Engineer: Which surface of this bacterial acetyltransferase does the binder cover?

The target sequence is: MQKRILTRILRVWGGMLPPSYCKPFGRIAQKFRAALAACISPNIGKNVNIEKGGYVFPDTVIGDNSGIGVNCEICHGLTLGKNVMMGPECLFYSTNHKFNPETRRFEGYTDIRPIVIEDDVWIGRRAIIMGGVTIGKGAVIGAGSVVTKDVPPYCVAAGNPAVVKKKLLDEQELAAE

The starting binder, a 79-residue minibinder, is: SLVAEAKQEAKDLDKEAKEMFKPGGKPSDKEFAELVQKLFDLLLYAIKKLSPEGVLEIFDLLTPTFGFVMEQHAIQVAN

Co-folded model of the target and the binder:
Amino acid sequence: MQKRILTRILRVWGGMLPPSYCKPFGRIAQKFRAALAACISPNIGKNVNIEKGGYVFPDTVIGDNSGIGVNCEICHGLTLGKNVMMGPECLFYSTNHKFNPETRRFEGYTDIRPIVIEDDVWIGRRAIIMGGVTIGKGAVIGAGSVVTKDVPPYCVAAGNPAVVKKKLLDEQELAAE
Amino acid sequence: SLVAEAKQEAKDLDKEAKEMFKPGGKPSDKEFAELVQKLFDLLLYAIKKLSPEGVLEIFDLLTPTFGFVMEQHAIQVAN
């Protein structure tokens, strides 16, 4: 009950406050939204930025120096590592409607397929991340991409469906990590 | 009671907001920020100290004040 009230407060007041980068209230807005997020979820790191229109669930994990972008729509089962940058208006879908072949109708939802965003990932504006996806450390997701499969570490993935477009580190550099 | 005291403070903050934005008023960015911070502090206090019912009462009292302050600031910035 209290978590539901806190979520409503975050969405109403957090949504009326400006983005974190706007003066003079942006920094205060960031602190307020982060304080509420930490009351909702036990797994909110330090220096987190929940932008205007962002929110969390009790099961959301956000590592240090990470954030939820402006007006992003998150799902249950979302884990962000450390130093994750997220652009505005990203969508995360950890469930789907379940098709029943006997009735030939969509009934209920699938189980949660967790989404894991590893450390140092940059997610571009309006990316869509599907359930069960892991985005590897240091990866970059191009703006507007639809990510349906895991993304290897230290690469750029883009498109719909997203595919690896560029490696940021070669195999020898990755082995030294 | 803690709820009664918080409700009085919410009403006092509403009066402060309306006084700040009376016709001819031109509050500074610092004055805006200080008032917004007071609204946050009271709501966070309520979340930490009051029952769920008390939190909703304070939230319902503060939300119109907060909306007014944000609206007035937006009008001032546009000018």

Analyst: It covers a largely hydrophobic patch of helices and loops near the target's N-terminus, including I9, W13, M16, L17, F25 and F32. The binder's second and third helices lie against it. All structures and outcomes here are computed predictions, judged at the interface, rather than measurements.

Engineer: Call the best design so far the template, and compare each variant with it. Does V36→Y weaken the binder's hold?

Analyst: Yes, the predicted hold is weaker. V36, on the binder's second helix, has no consistent target contact, and with tyrosine the binder cannot be placed reliably. The ring may be too large for the site.

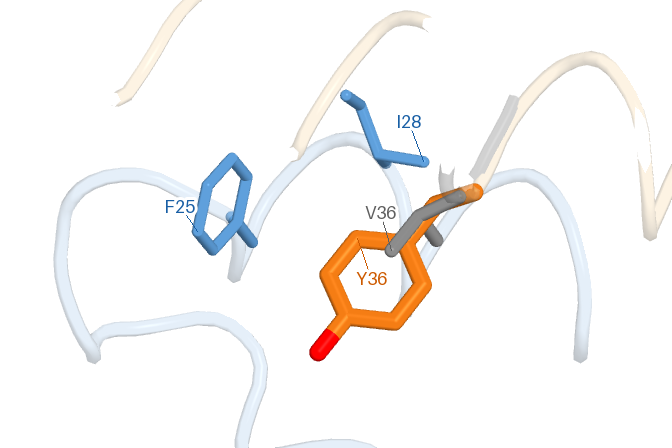
V36→Y near target F25 and I28, with the old side chain gray, the new one orange and target residues blue. These views use one predicted model apiece and draw its polar contacts as dashes; the text counts only contacts that most of the models share.

Engineer: Is F32→V, on the binder's second helix, a gain or a loss for binding?

Analyst: The prediction is a wash. Valine rests against target F25 as phenylalanine does, so the ring seems dispensable. The template stays.

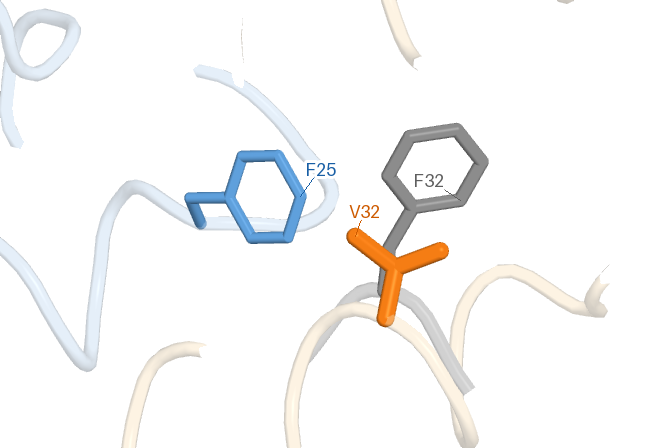
Binder mutation F32→V beside target F25.

Engineer: Tell me what L43→Y does to affinity.

Analyst: It lowers predicted affinity sharply. L43, on the second helix, nestles against target I9 and W13, while the tyrosine variant has no dependable pose. A bulky ring with a polar tip probably fits that greasy spot poorly.

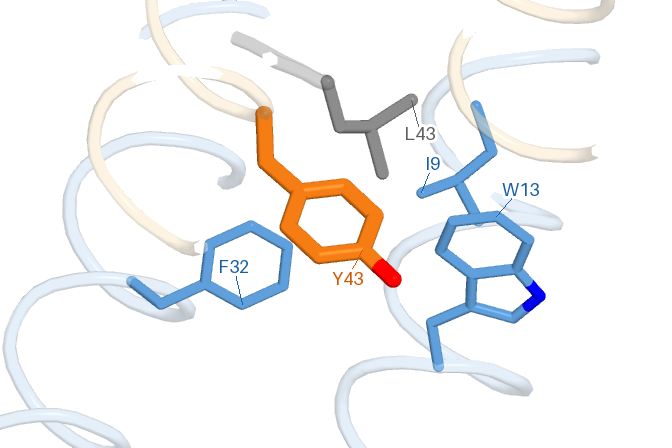
L43→Y with target I9, W13 and F32.

Engineer: Would you expect F66→L to destabilise the complex?

Analyst: No, the complex is predicted to be much more stable. On the third helix, leucine keeps phenylalanine's contacts with target W13, M16 and L17. Binder L43 also reaches target F32, while binder A33 loses target F25. The smaller side chain may let the helices settle more snugly. This variant becomes the template.

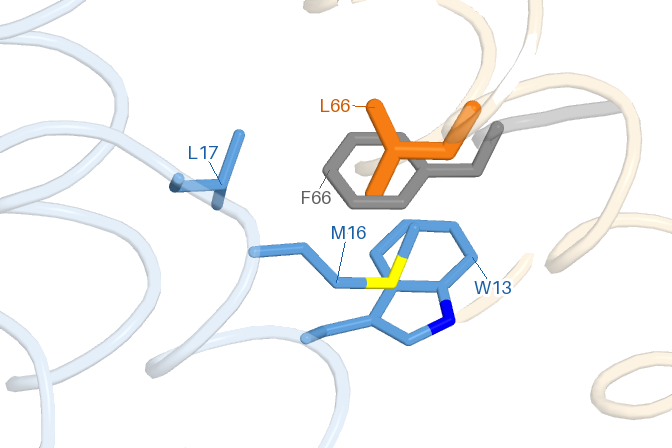
F66→L with target W13, M16 and L17.

Engineer: Does L43→K make this a better binder?

Analyst: No, it is predicted to be far worse. L43 now touches target I9, W13 and F32, and lysine leaves the binder's placement uncertain. Burying a charge among those nonpolar side chains is probably costly.

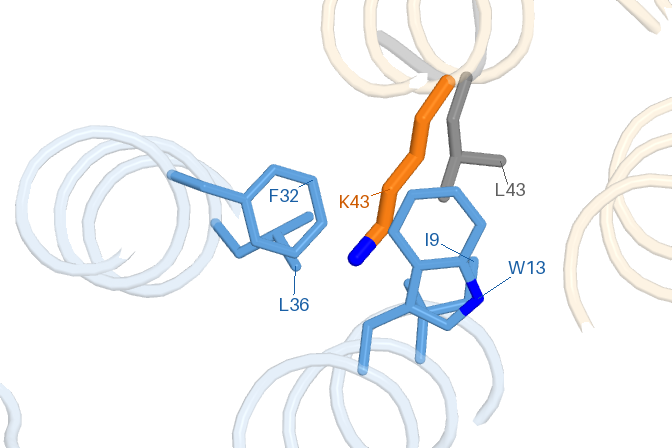
L43→K laid onto the template's pose, with target I9, W13, F32 and L36.

Engineer: Does L43→W reduce the hold on the target?

Analyst: Yes, the modelled hold falls greatly. Leucine's packing with target I9, W13 and F32 gives way to an unreliable pose. Tryptophan is hydrophobic too, which suggests that size and shape also matter here.

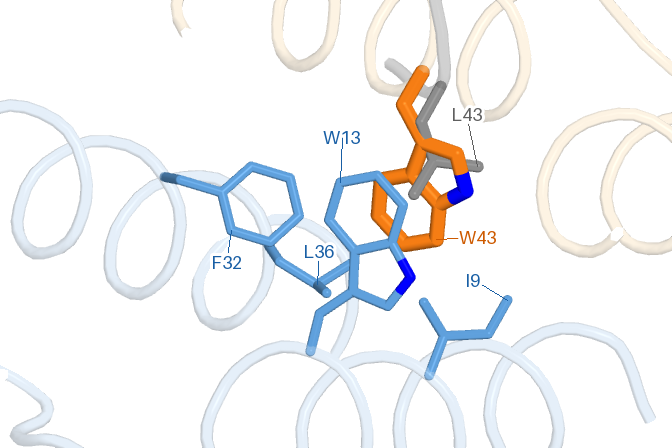
L43→W with target I9, W13, F32 and L36.

Engineer: Is binder F32→A a gain or a loss?

Analyst: A predicted gain. Alanine still touches target F25, and the second helix picks up contacts: binder A33 with target F25, binder V36 with target I28, and binder F40 with target A29. A very small side chain may let the helix sit closer, whereas valine, neutral on the starting template, may not be small enough. The template now carries F32→A + F66→L.

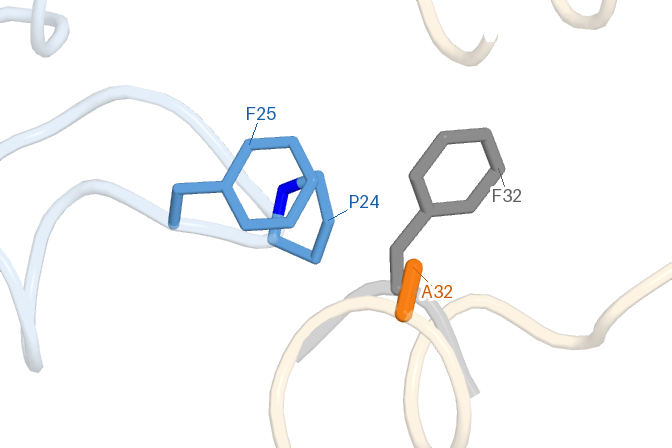
Binder mutation F32→A with target P24 and F25.

Engineer: What does L62→V do to affinity?

Analyst: It lowers the computed affinity. Both residues reach target W13 from the third helix, so the contacts alone don't explain it. The shorter valine may cover the ring less well.

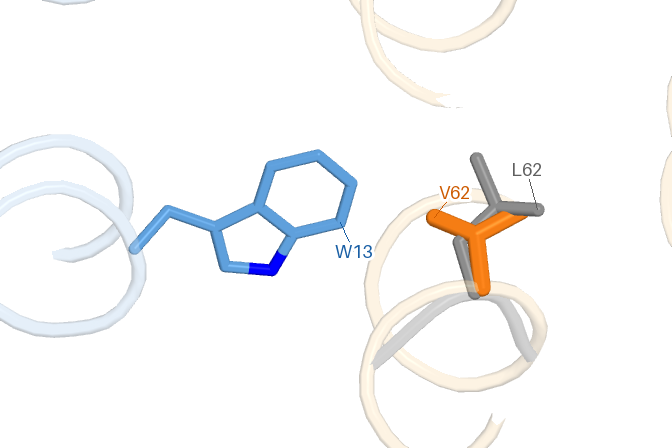
L62→V beside target W13.

Engineer: Would G67→R destabilise the complex?

Analyst: No, predicted stability stays about the same. Glycine, on the third helix, only grazes target M16. Arginine lies against that methionine, but binder T63 loses its own contact with it, so the effects may cancel. The template keeps glycine.

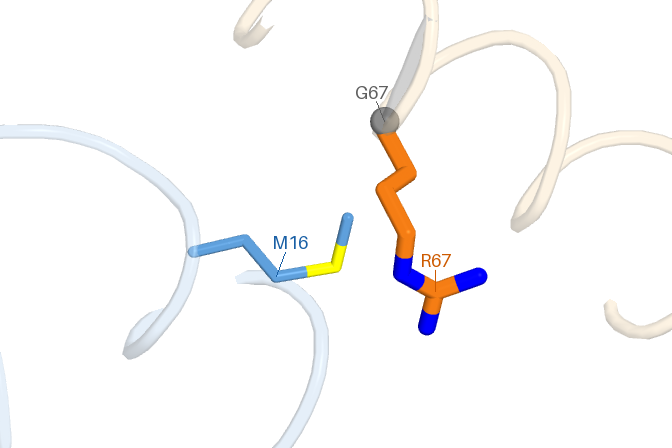
G67→R beside target M16.

Engineer: Does I47→F improve the binder?

Analyst: No, it is predicted to be much worse. I47, on the second helix, meets target L6. Phenylalanine keeps that contact and adds target I9 and L36, plus a backbone hydrogen bond to target Q2. However, binder V36, F40 and L44 lose target I28, A29 and F32, respectively. The ring seems to gain local contacts by levering the rest of the helix away.

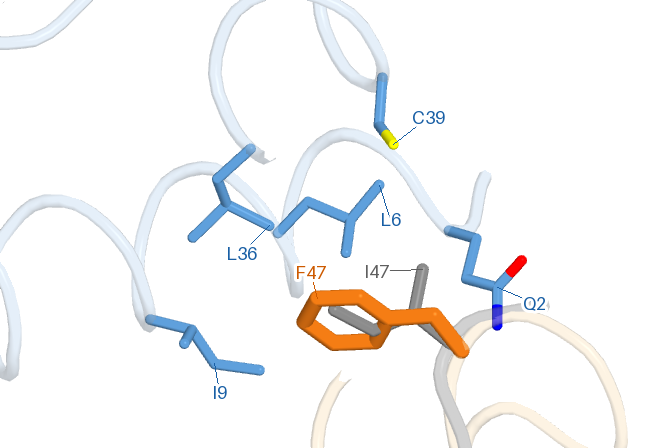
I47→F with target Q2, L6, I9, L36 and C39.

Engineer: Does L44→Y loosen the hold?

Analyst: No, the expected hold is about the same. L44, on the second helix, touches target F32 and A35. Tyrosine keeps only A35, and binder F40 loses target A29. The contacts don't show why this costs so little. Leucine stays.

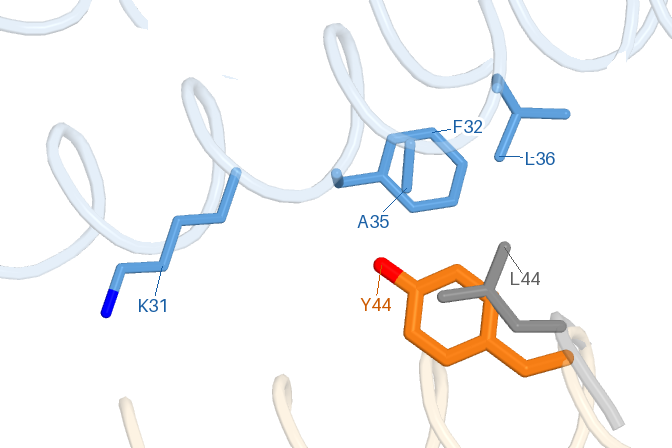
L44→Y with target K31, F32, A35 and L36.

Engineer: Is F59→V a gain or a loss for binding?

Analyst: A loss, by prediction. From the third helix, F59 spans target I9, V12 and W13, while valine reaches only I9. Binder I47 gains target C39, but that apparently cannot replace the ring's broad coverage.

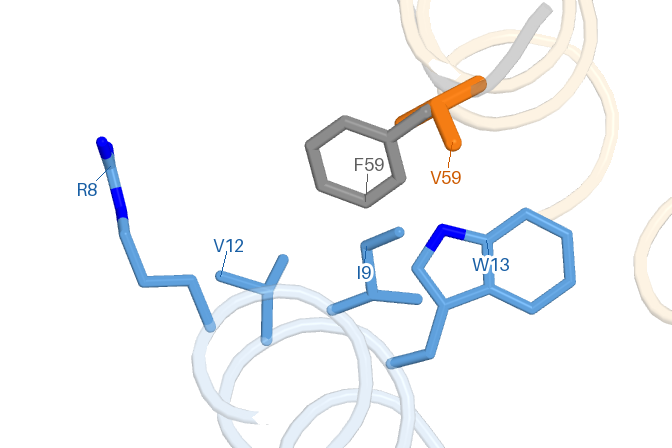
F59→V with target R8, I9, V12 and W13.

Engineer: Tell me how L62→W affects affinity.

Analyst: It leaves predicted affinity roughly unchanged. Tryptophan sits against target W13 as leucine does, though binder A33 and F40 lose target F25 and A29, respectively. Given the valine result, this position may need leucine's reach without profiting from more bulk. The template keeps leucine.

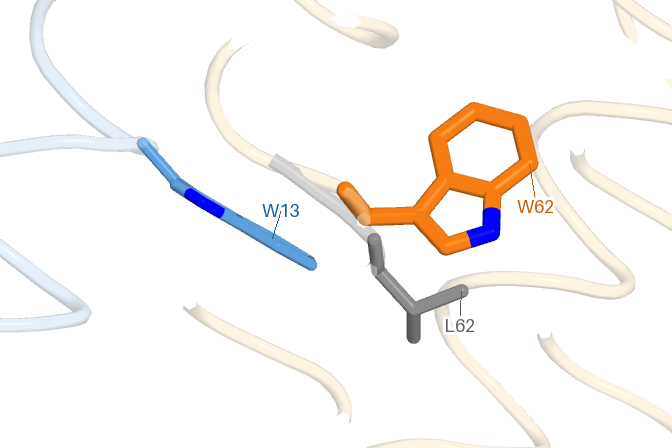
L62→W beside target W13.

Engineer: Would you expect V36→Y to destabilise the complex on the current template?

Analyst: Yes, the modelled complex is greatly destabilised. V36 now fits against target F25 and I28, and tyrosine retains only F25. Binder F40 loses target A29, binder P52 loses target M1, and binder M70 trades target F25 for M16. Such scattered changes suggest that the ring shifts the whole binder.

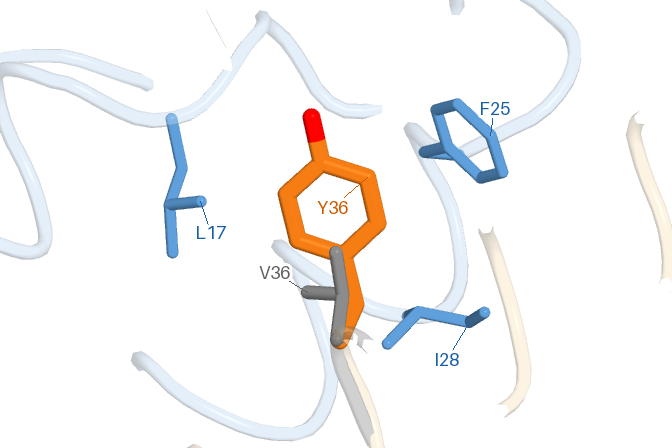
V36→Y with target L17, F25 and I28.

Engineer: Does L39→T make a better binder?

Analyst: No, it is predicted to be little different. L39, on the second helix, leans on target W13, which threonine hardly reaches. That contact seems to contribute little, and the template stands.

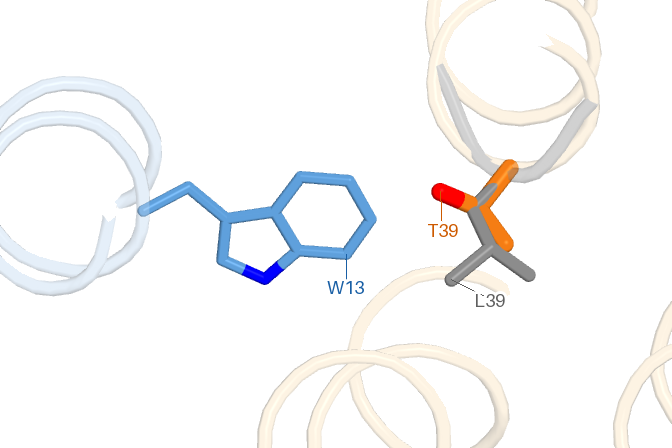
L39→T beside target W13.

Engineer: Does L39→M reduce the hold?

Analyst: No, the computed hold is essentially unaffected. Methionine only brushes target W13, and binder P52 loses target M1. Leucine's closer contact again looks dispensable, but the mutation is not carried forward.

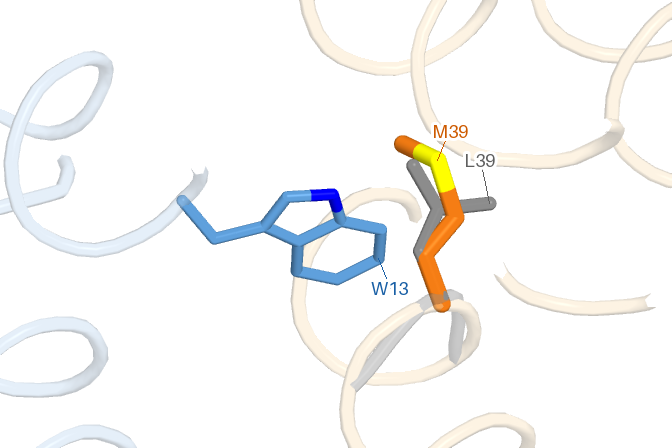
L39→M beside target W13.

Engineer: Is L66→Y a gain or a loss?

Analyst: A large predicted loss. Tyrosine keeps leucine's contacts with target W13, M16 and L17, and adds hydrogen bonds to the backbone of the latter two. Yet binder V36, F40 and T63 lose target I28, A29 and M16, respectively. Since phenylalanine also trails leucine, an aromatic ring here probably hinders the wider fit.

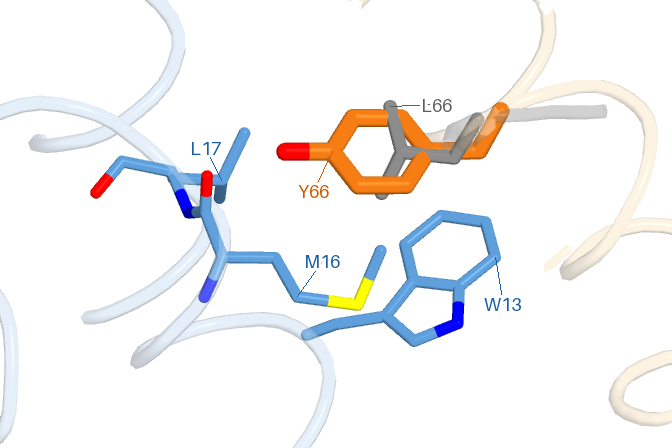
L66→Y with target W13, M16 and L17.

Engineer: Which design ranks best overall?

Analyst: The F32→A + F66→L variant, which has a confidently modelled interface and is predicted to bind far better than the start.

Its sequence is: SLVAEAKQEAKDLDKEAKEMFKPGGKPSDKEAAELVQKLFDLLLYAIKKLSPEGVLEIFDLLTPTLGFVMEQHAIQVAN

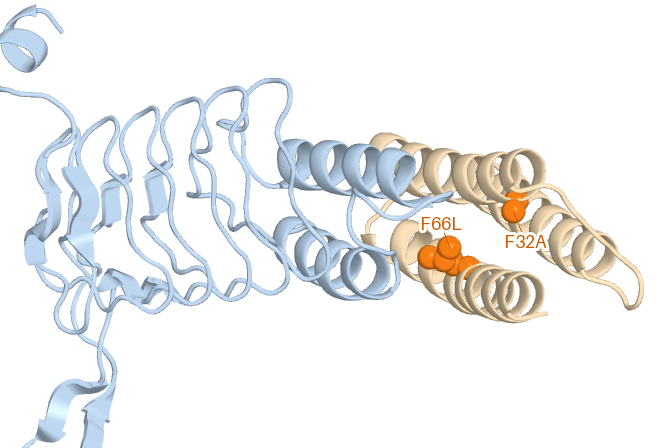
The whole final complex, with the target pale blue, the binder pale orange and the side chains of F32→A + F66→L as orange spheres.

Engineer: What does this target want from a binder?

Analyst: The predictions favor two helices laying well-sized hydrophobic side chains around target W13 and along the neighbouring surface. On the binder's second helix, that means tiny alanine at 32, compact valine at 36, leucine at 43 and isoleucine at 47. On the third, it means a broad ring at 59, more reach than valine at 62, and leucine at 66. Binder F40 packs widely and binder T63 hydrogen-bonds to target W13, though no variant tests either. Binder positions 39, 44 and 67 tolerate the mutations tried, without benefit.

The predictions argue against aromatic rings at binder positions 36, 43, 47 and 66, lysine at 43, and trimming 59 or 62 to valine. They favor a close fit along both helices over extra contacts or hydrogen bonds at any single residue.